Client: The target is urease subunit gamma: MQLTPREVEKLMVYTLADVALKRKQRGVKLNYPEAVSIITVTAMEGARDGKTVEEVMNEARSVLTRDDVMDGVVELIPNVQVEAIFTDGSRLVTVHDPIQ

The starting antibody Fv, with its heavy chain (HC) and light chain (LC) each numbered sequentially, is: VH: EVQLVQSGAEVKKPGSSVKVSCKASGGTFRDYDISWVRQAPGQGLEWMGGIDLDSGKTNYAQKFQGRVTITADESTSTAYMELSSLRSEDTAVYYCARKNKKKRRYGNGFDSWGQGTLVTVSS VL: NFMLTQPHSVSESPGKTVTISCTRSSGRIVFHNYYWYQQRPGSAPTTVIYRNLNRASGVPDRFSGSIDSSSNSASLTISGLKTEDEADYYCQSYDNPLKQTVFGGGTKLTVL

Co-folded model of the target and the binder:
């Protein structure tokens, strides 16, 4: 089976998000890639669910708090850019200040 | 071990105010948030608002915005909730509850509760 | 923002198992944390379950928490029911953007 670089990237993000969600549930503080993966997957899945760009952005901002991540991680994520597939096509969604 | 001890029951007339205290013993005061939660007779828990004890920043449920004021005094390790313009439907038990911001075991859940303060509003 | 919906009451016999549901109205259950509180008559609430799965100190292992993506709900399960488990149970989550605590409506557990 041969995957494109973009397909490999998506697989890695979904896999990391699954691991990160389990860690979050146990109370483990998340590192930078774990936090980004959860935000990214939330946005990608919201778009596939048929939500609007606004709904997707709002949901992606709702999934992590500052207390869920390691010290310094919030400052490393001023935004997350996600290519997401909506019902009317692909769009680049920028989630600003995703961790409050 | 942290204990939250609240002030005693109060009887108030409509239109007046009540101020309930919540003294925290044990632990470091600034490590916590204090929330106020009320429960009318036979009803569920209703979050009113809270205060970050390190920054002093408050946050209120929209239903209580303008009538509730939450404050704290670090020197006495005490948080306060004042509810103004009391009505009969404000008759309830008022609880303080604590979240640990520094030790994240409980996250955004409460790790301890005060004993409750009955406030009765009647003519 | 969102609501958490619980059944108003549940009942079961001593020694049996009961499950109390807590359904989230919007947003996906798996992306958030859920908490369970027990309130016996005349008493303050006490924490039973924190962050979905974890028992608070002193809580018997017959209490367990879970989440289920298909029903978009969190659940508290009590096995080996005892008469002392008769209480009101509340689920709770947190609205991150509003920085506000959200409670479910509560469930009265009767042990007959």
């Amino acid at each position: 089976m041969q995957l494109t670089p973009r397909e490999v990237e998506k697989l890695m993000v979904y896999t990391l998000a699954d691991v990160a969600l389990k860690r979050k549930q146990r109370g483990v503080k998340l590192n930078y890639p774990e936090a980004v993966s959860i935000i990214t997957v939330t946005a990608m899945e919201g778009a596939r669910d048929g939500k609007t760009v606004e709904e997707v952005m709002n949901e992606a901002r709702s999934v992590l708090t500052r207390d869920d991540v390691m010290d310094g991680v919030v400052e490393l994520i001023p935004n997350v850019q996600v290519e997401a597939i909506f019902t009317d096509g692909s769009r680049l969604v920028t989630v600003h200040d995703p961790i409050q | 071990e942290v204990q939250l001890v609240q002030s005693g029951a109060e009887v108030k007339k409509p239109g007046s105010s009540v101020k309930v205290s919540c003294k925290a013993s044990g632990g470091t005061f600034r490590d916590y948030d204090i929330s106020w939660v009320r429960q009318a007779p036979g009803q569920g828990l209703e979050w009113m608002g809270g205060i970050d004890l390190d920054s002093g920043k408050t946050n209120y449920a929209q239903k209580f915005q303008g009538r509730v004021t939450i404050t704290a005094d670090e020197s006495t390790s005490t948080a306060y909730m004042e509810l103004s313009s009391l009505r009969s439907e404000d008759t309830a038990v008022y609880y303080c509850a604590r979240k640990n911001k520094k030790k994240r075991r409980y996250g955004n859940g409460f790790d301890s509760w005060g004993q409750g303060t009955l406030v009765t509003v009647s003519s | 923002n969102f609501m958490l919906t619980q059944p108003h009451s549940v009942s079961e016999s001593p020694g049996k198992t009961v499950t109390i549901s807590c359904t989230r109205s919007s947003g996906r259950i798996v992306f958030h944390n859920y908490y369970w509180y027990q309130q016996r008559p005349g008493s303050a609430p006490t924490t039973v379950i924190y962050r979905n799965l974890n028992r608070a100190s002193g809580v018997p292992d017959r209490f367990s928490g879970s989440i289920d993506s298909s029903s978009n709900s969190a659940s508290l399960t009590i096995s080996g029911l005892k008469t002392e488990d008769e209480a009101d149970y509340y689920c709770q989550s947190y609205d991150n953007p509003l920085k506000q605590t959200v409670f479910g409506g509560g469930t009265k557990l009767t042990v007959l």

Consultant: Every structure and binding change here is computed by a model that assesses predicted interfaces, not measured.

Client: What happens with HC N108H in CDR-H3 together with LC F31V in CDR-L1?

Consultant: This variant is a poorer predicted binder than the starting sequence. Neither can be placed reliably on the target, so contacts cannot explain the difference, and the effects of the two mutations cannot be separated. Both are dropped.

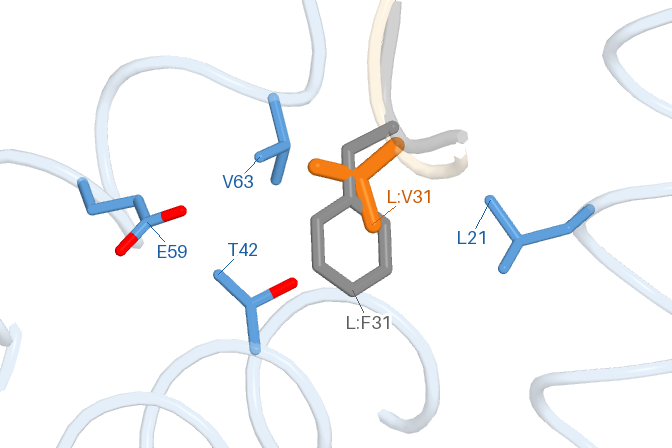
LC F31V is shown with the old side chain in gray, the new one in orange, and target L21, T42, E59 and V63 in blue. Each close-up shows one of several predicted models, with close polar atoms joined by dashes; only those that persist from model to model count as bonds in the text.

Client: What about LC N96Q, in CDR-L3?

Consultant: It underperforms in silico and is not kept. Glutamine carries the same amide one carbon farther out, but the binding geometry remains too uncertain to say what that disturbs.

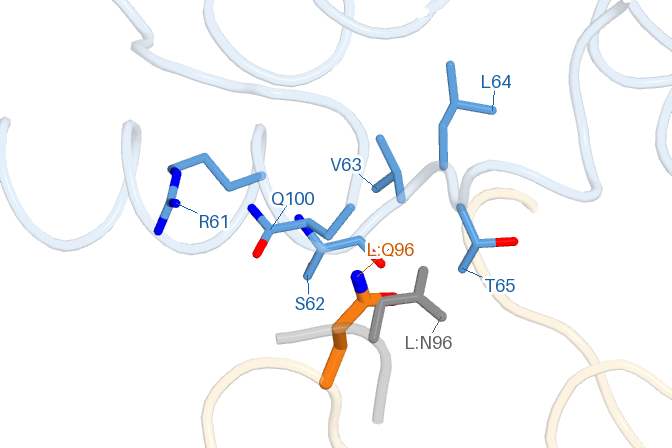
LC N96Q appears with target R61, S62, V63, L64, T65 and Q100.

Client: And LC N96S, at the same position?

Consultant: The predicted effect is negative again, so N96 stays. With both a longer and a shorter polar side chain doing worse, asparagine's size may suit this spot, though there is no dependable structure to confirm it.

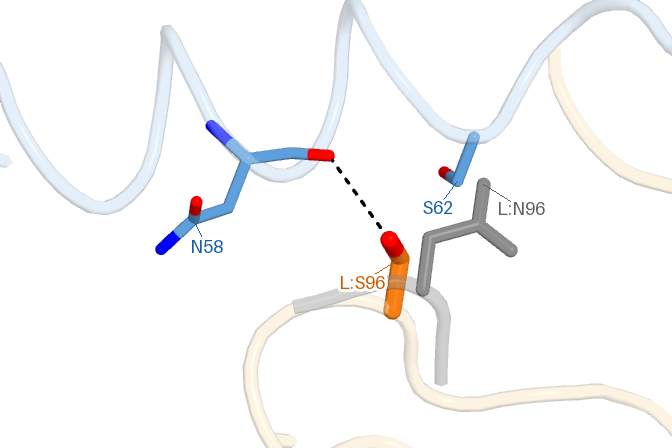
LC N96S is drawn with target N58 and S62, the old binder superimposed on the new pose.

Client: How does LC L53I in CDR-L2 fare?

Consultant: It is predicted to boost binding, and this variant becomes the parent sequence. The antibody now takes a well-defined position, with I53 resting against target Q25, a helix residue. Isoleucine branches closer to the backbone than leucine, which may fit that surface or steady the loop, but there are no trustworthy earlier contacts to compare.

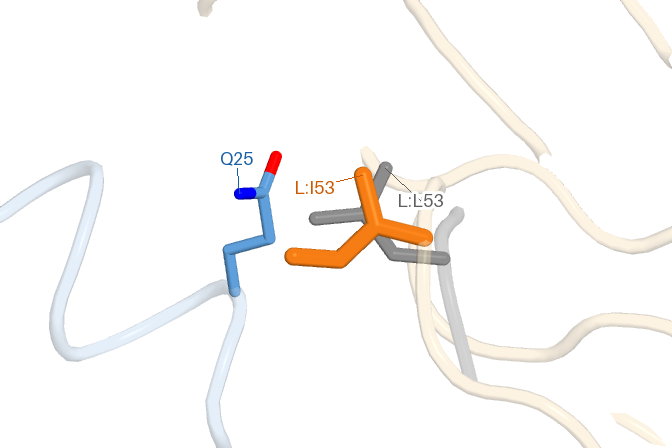
LC L53I is shown beside target Q25.

Client: What comes of pairing HC R104W in CDR-H3 with LC R51D in CDR-L2?

Consultant: The pair is predicted to diminish binding sharply, and neither is kept. In the parent sequence, HC R104 forms a salt bridge with target D68, hydrogen bonds to the backbone of target D67, and lies against both D67 and the like-charged target K29. LC R51 hydrogen bonds to the target backbone at Q25 and R26 and contacts Q25 and G27. The variant has no reliable placement. Aspartate cannot donate arginine's hydrogen bonds, and tryptophan adds rigid bulk, so either could be responsible.

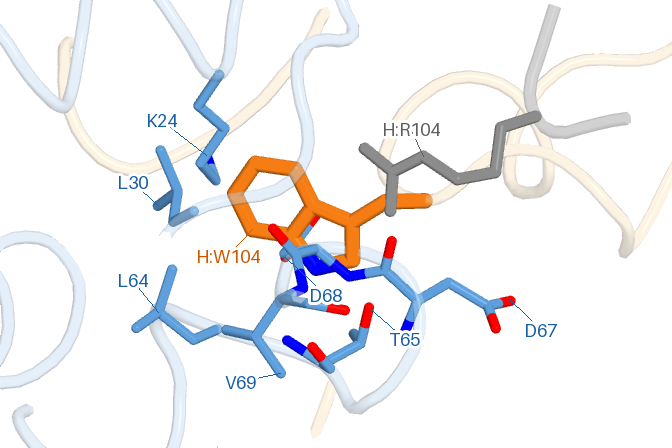
HC R104W is overlaid on the earlier design's pose, with target K24, L30, L64, T65, D67, D68 and V69.

Client: What does LC N54D do in CDR-L2?

Consultant: It makes a much poorer predicted binder, so N54 remains. The asparagine hydrogen bonds to the backbone of target Q25, whereas with aspartate the whole complex becomes uncertain. The shapes are nearly identical, which suggests that the trouble is trading a hydrogen bond donor for a negative charge.

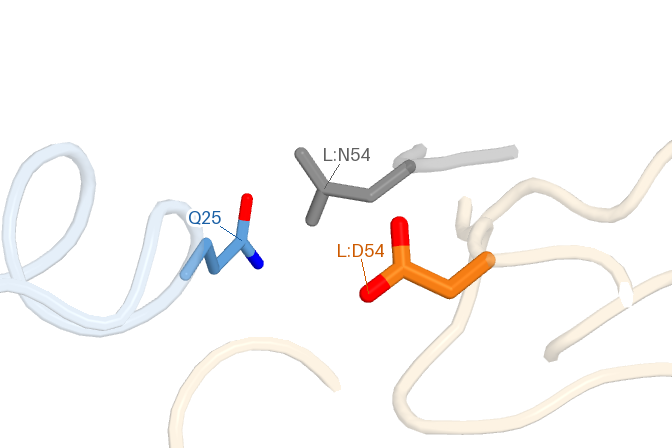
LC N54D is drawn with target Q25.

Client: And HC R104V on its own?

Consultant: Predicted binding is essentially unchanged, and the parent sequence keeps R104. Valine gives up the salt bridge to target D68 and the bond to D67, sitting against target G27 and K29 instead. Those polar contacts may matter little, or their loss may be offset by removing a positive charge next to K29.

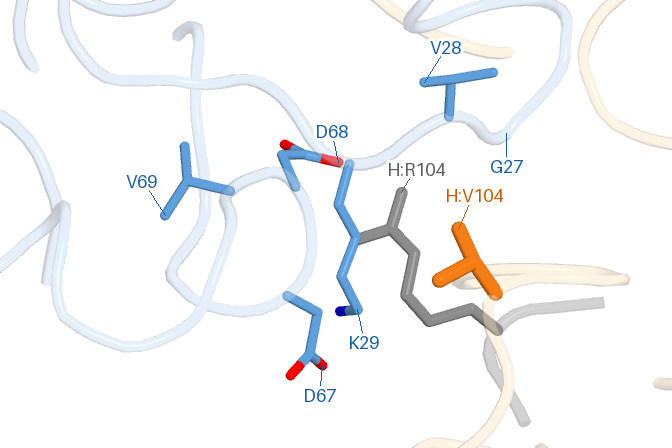
HC R104V appears among target G27, V28, K29, D67, D68 and V69.

Client: How about LC R51K?

Consultant: The predicted effect is strongly negative, and R51 stays. Arginine's hold on the target backbone at Q25 and R26 gives way to an unresolved binding mode. Lysine preserves the charge, so the position probably depends on arginine's reach and its flat guanidinium group, which can donate hydrogen bonds in several directions.

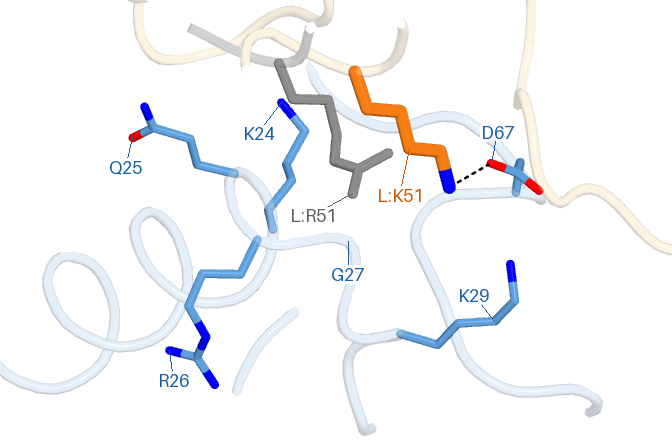
LC R51K is shown with target K24, Q25, R26, G27, K29 and D67.

Client: What is the result of LC R28N, in CDR-L1?

Consultant: It underperforms the parent sequence in silico and is set aside. R28 lies along target E45 and forms salt bridges with E45 and D49, while the variant cannot be positioned with confidence. A short, neutral asparagine presumably cannot satisfy this acidic patch.

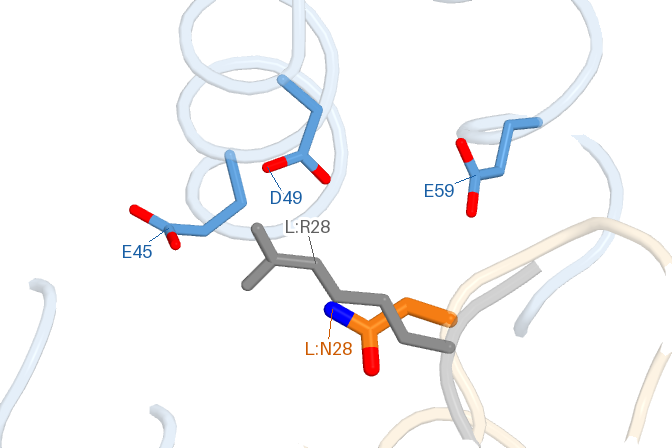
LC R28N is drawn with target E45, D49 and E59.

Client: What about HC D52T in CDR-H2 plus LC P97L in CDR-L3?

Consultant: This variant is a better predicted binder, and both mutations enter the parent sequence. HC position 52 has no consistent contact with the target before or after. LC P97 rests on target S62, and leucine extends that contact to R61 and Q100. The larger nonpolar side chain plausibly buries more surface, but an indirect contribution from HC D52T cannot be excluded.

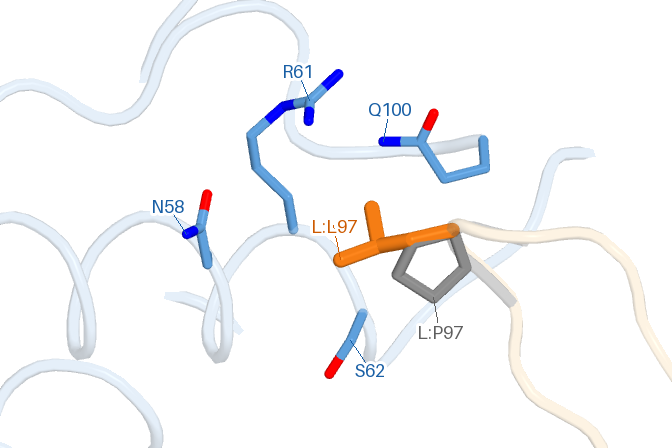
LC P97L appears with target N58, R61, S62 and Q100.

Client: How do LC V30F and LC H32L do together in CDR-L1?

Consultant: They are predicted to diminish binding greatly, and both are discarded. In the parent sequence, V30 only grazes target L21 and H32 sits against target V63. The variant has no settled arrangement on the target. Phenylalanine may crowd the loop, or histidine's polar ring may be missed.

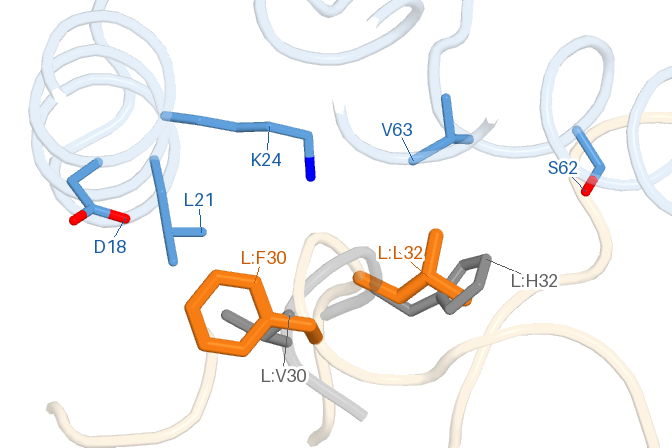
LC H32L and LC V30F are shown with target D18, L21, K24, S62 and V63.

Client: And LC V30F with LC N52S, in CDR-L2?

Consultant: That combination underperforms badly in silico, leaving the parent sequence as it is. F30 merely brushes target L21, as valine does. Serine loses N52's hydrogen bond to target Q25 and hardly reaches it, and LC I53 also comes away from Q25, although the LC R28 backbone gains a bond to target E59. A looser grip on Q25 is a plausible cause, but V30F is common to this variant and the previous one and may contribute.

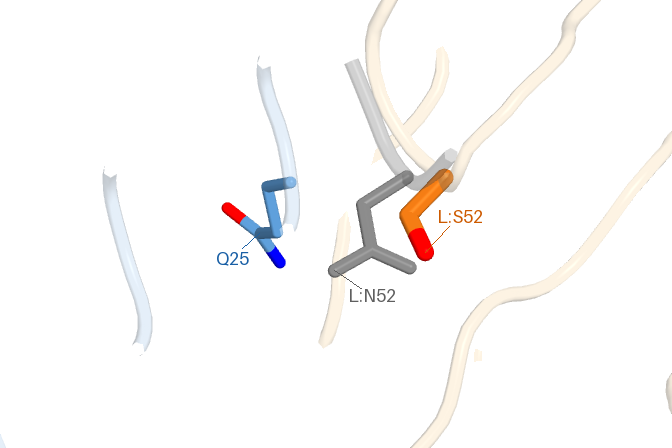
LC N52S is drawn beside target Q25.

Client: What does LC Y94R in CDR-L3 do?

Consultant: Its predicted effect is positive, so it joins the parent sequence. Tyrosine makes no lasting target contact, arginine only skims target T65, and LC H32 loses its contact with target V63. These contacts do not explain the gain.

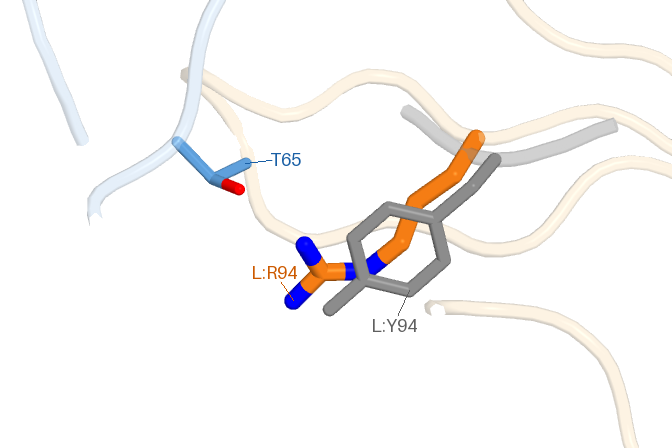
LC Y94R is shown with target T65.

Client: How does LC N52F fare?

Consultant: It is a far poorer predicted binder, and N52 is retained. Phenylalanine still lies against target Q25 but cannot make asparagine's hydrogen bond. LC R51 also loses its bond and packing with Q25, and the LC F31 backbone loses its bond to target K24. The ring seems to displace its neighbors as well as removing a polar contact.

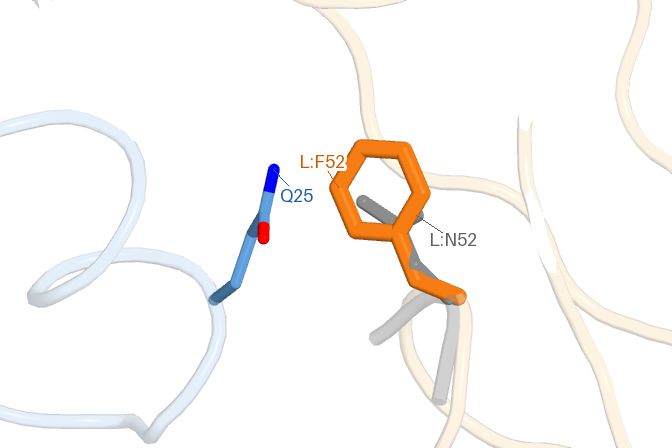
LC N52F appears next to target Q25.

Client: What about HC K101R in CDR-H3 with LC N33T in CDR-L1?

Consultant: This variant outperforms the parent sequence in silico, and both mutations are kept. HC position 101 is in marginal contact with target D67 either way. LC N33 scarcely reaches target K24, whereas threonine hydrogen bonds to it. Nearby, LC H32 now rests on and hydrogen bonds to target E59, while LC F31 gives up its backbone bond to K24 and its contact with target V63. This rearrangement of CDR-L1 may account for the gain, though neither mutation is tested alone.

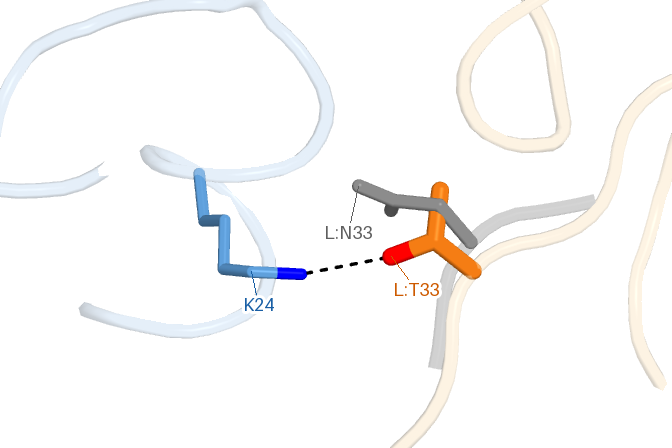
LC N33T is drawn with target K24.

Client: Which sequence comes out best overall?

Consultant: That latest variant, a far better predicted binder than the start, with a confidently modelled interface. It carries HC D52T and K101R, and LC N33T, L53I, Y94R and P97L: VH: EVQLVQSGAEVKKPGSSVKVSCKASGGTFRDYDISWVRQAPGQGLEWMGGITLDSGKTNYAQKFQGRVTITADESTSTAYMELSSLRSEDTAVYYCARKNRKKRRYGNGFDSWGQGTLVTVSS VL: NFMLTQPHSVSESPGKTVTISCTRSSGRIVFHTYYWYQQRPGSAPTTVIYRNINRASGVPDRFSGSIDSSSNSASLTISGLKTEDEADYYCQSRDNLLKQTVFGGGTKLTVL

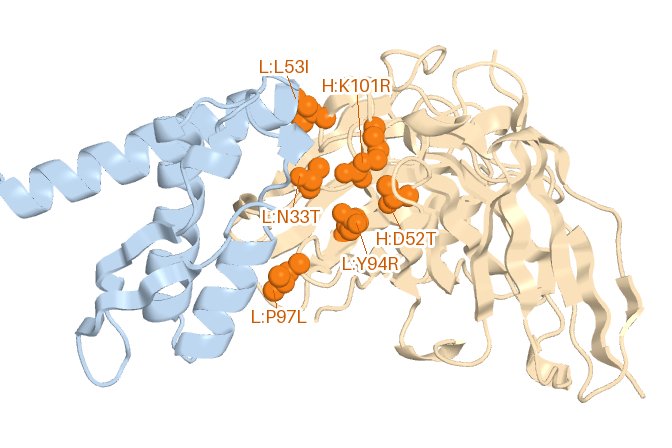
The whole final complex is shown with the target in pale blue, the binder in pale orange, and side chains that differ from the start as orange spheres.

Client: So what does this target want from a binder?

Consultant: The predictions favor an interface carried mostly by the light chain. Around target Q25, they favor arginine at LC 51 and asparagines at LC 52 and 54 for hydrogen bonding, with isoleucine at LC 53 for packing.

In CDR-L1, they favor the long, positive R28 facing target E45 and D49. The best design also has the aromatic LC F31 against target L21, V41, T42 and E45, and the polar LC H32 and T33 bonding to target E59 and K24, respectively, though no variant isolates these three.

In CDR-L3, they favor N96, which bonds to the backbone of target S62, and probably a nonpolar L97 against target N58, R61 and S62. Arginine is preferred at LC 94 for unclear reasons, while HC 104 tolerates valine.

The mutations to avoid, on these predictions, are above all those that upset the hydrogen bonds around target Q25, even ones as conservative as LC R51K or N54D. Replacing LC R28 with a short neutral residue and resizing LC N96 are also disfavored, and phenylalanine at LC 30 is suspect.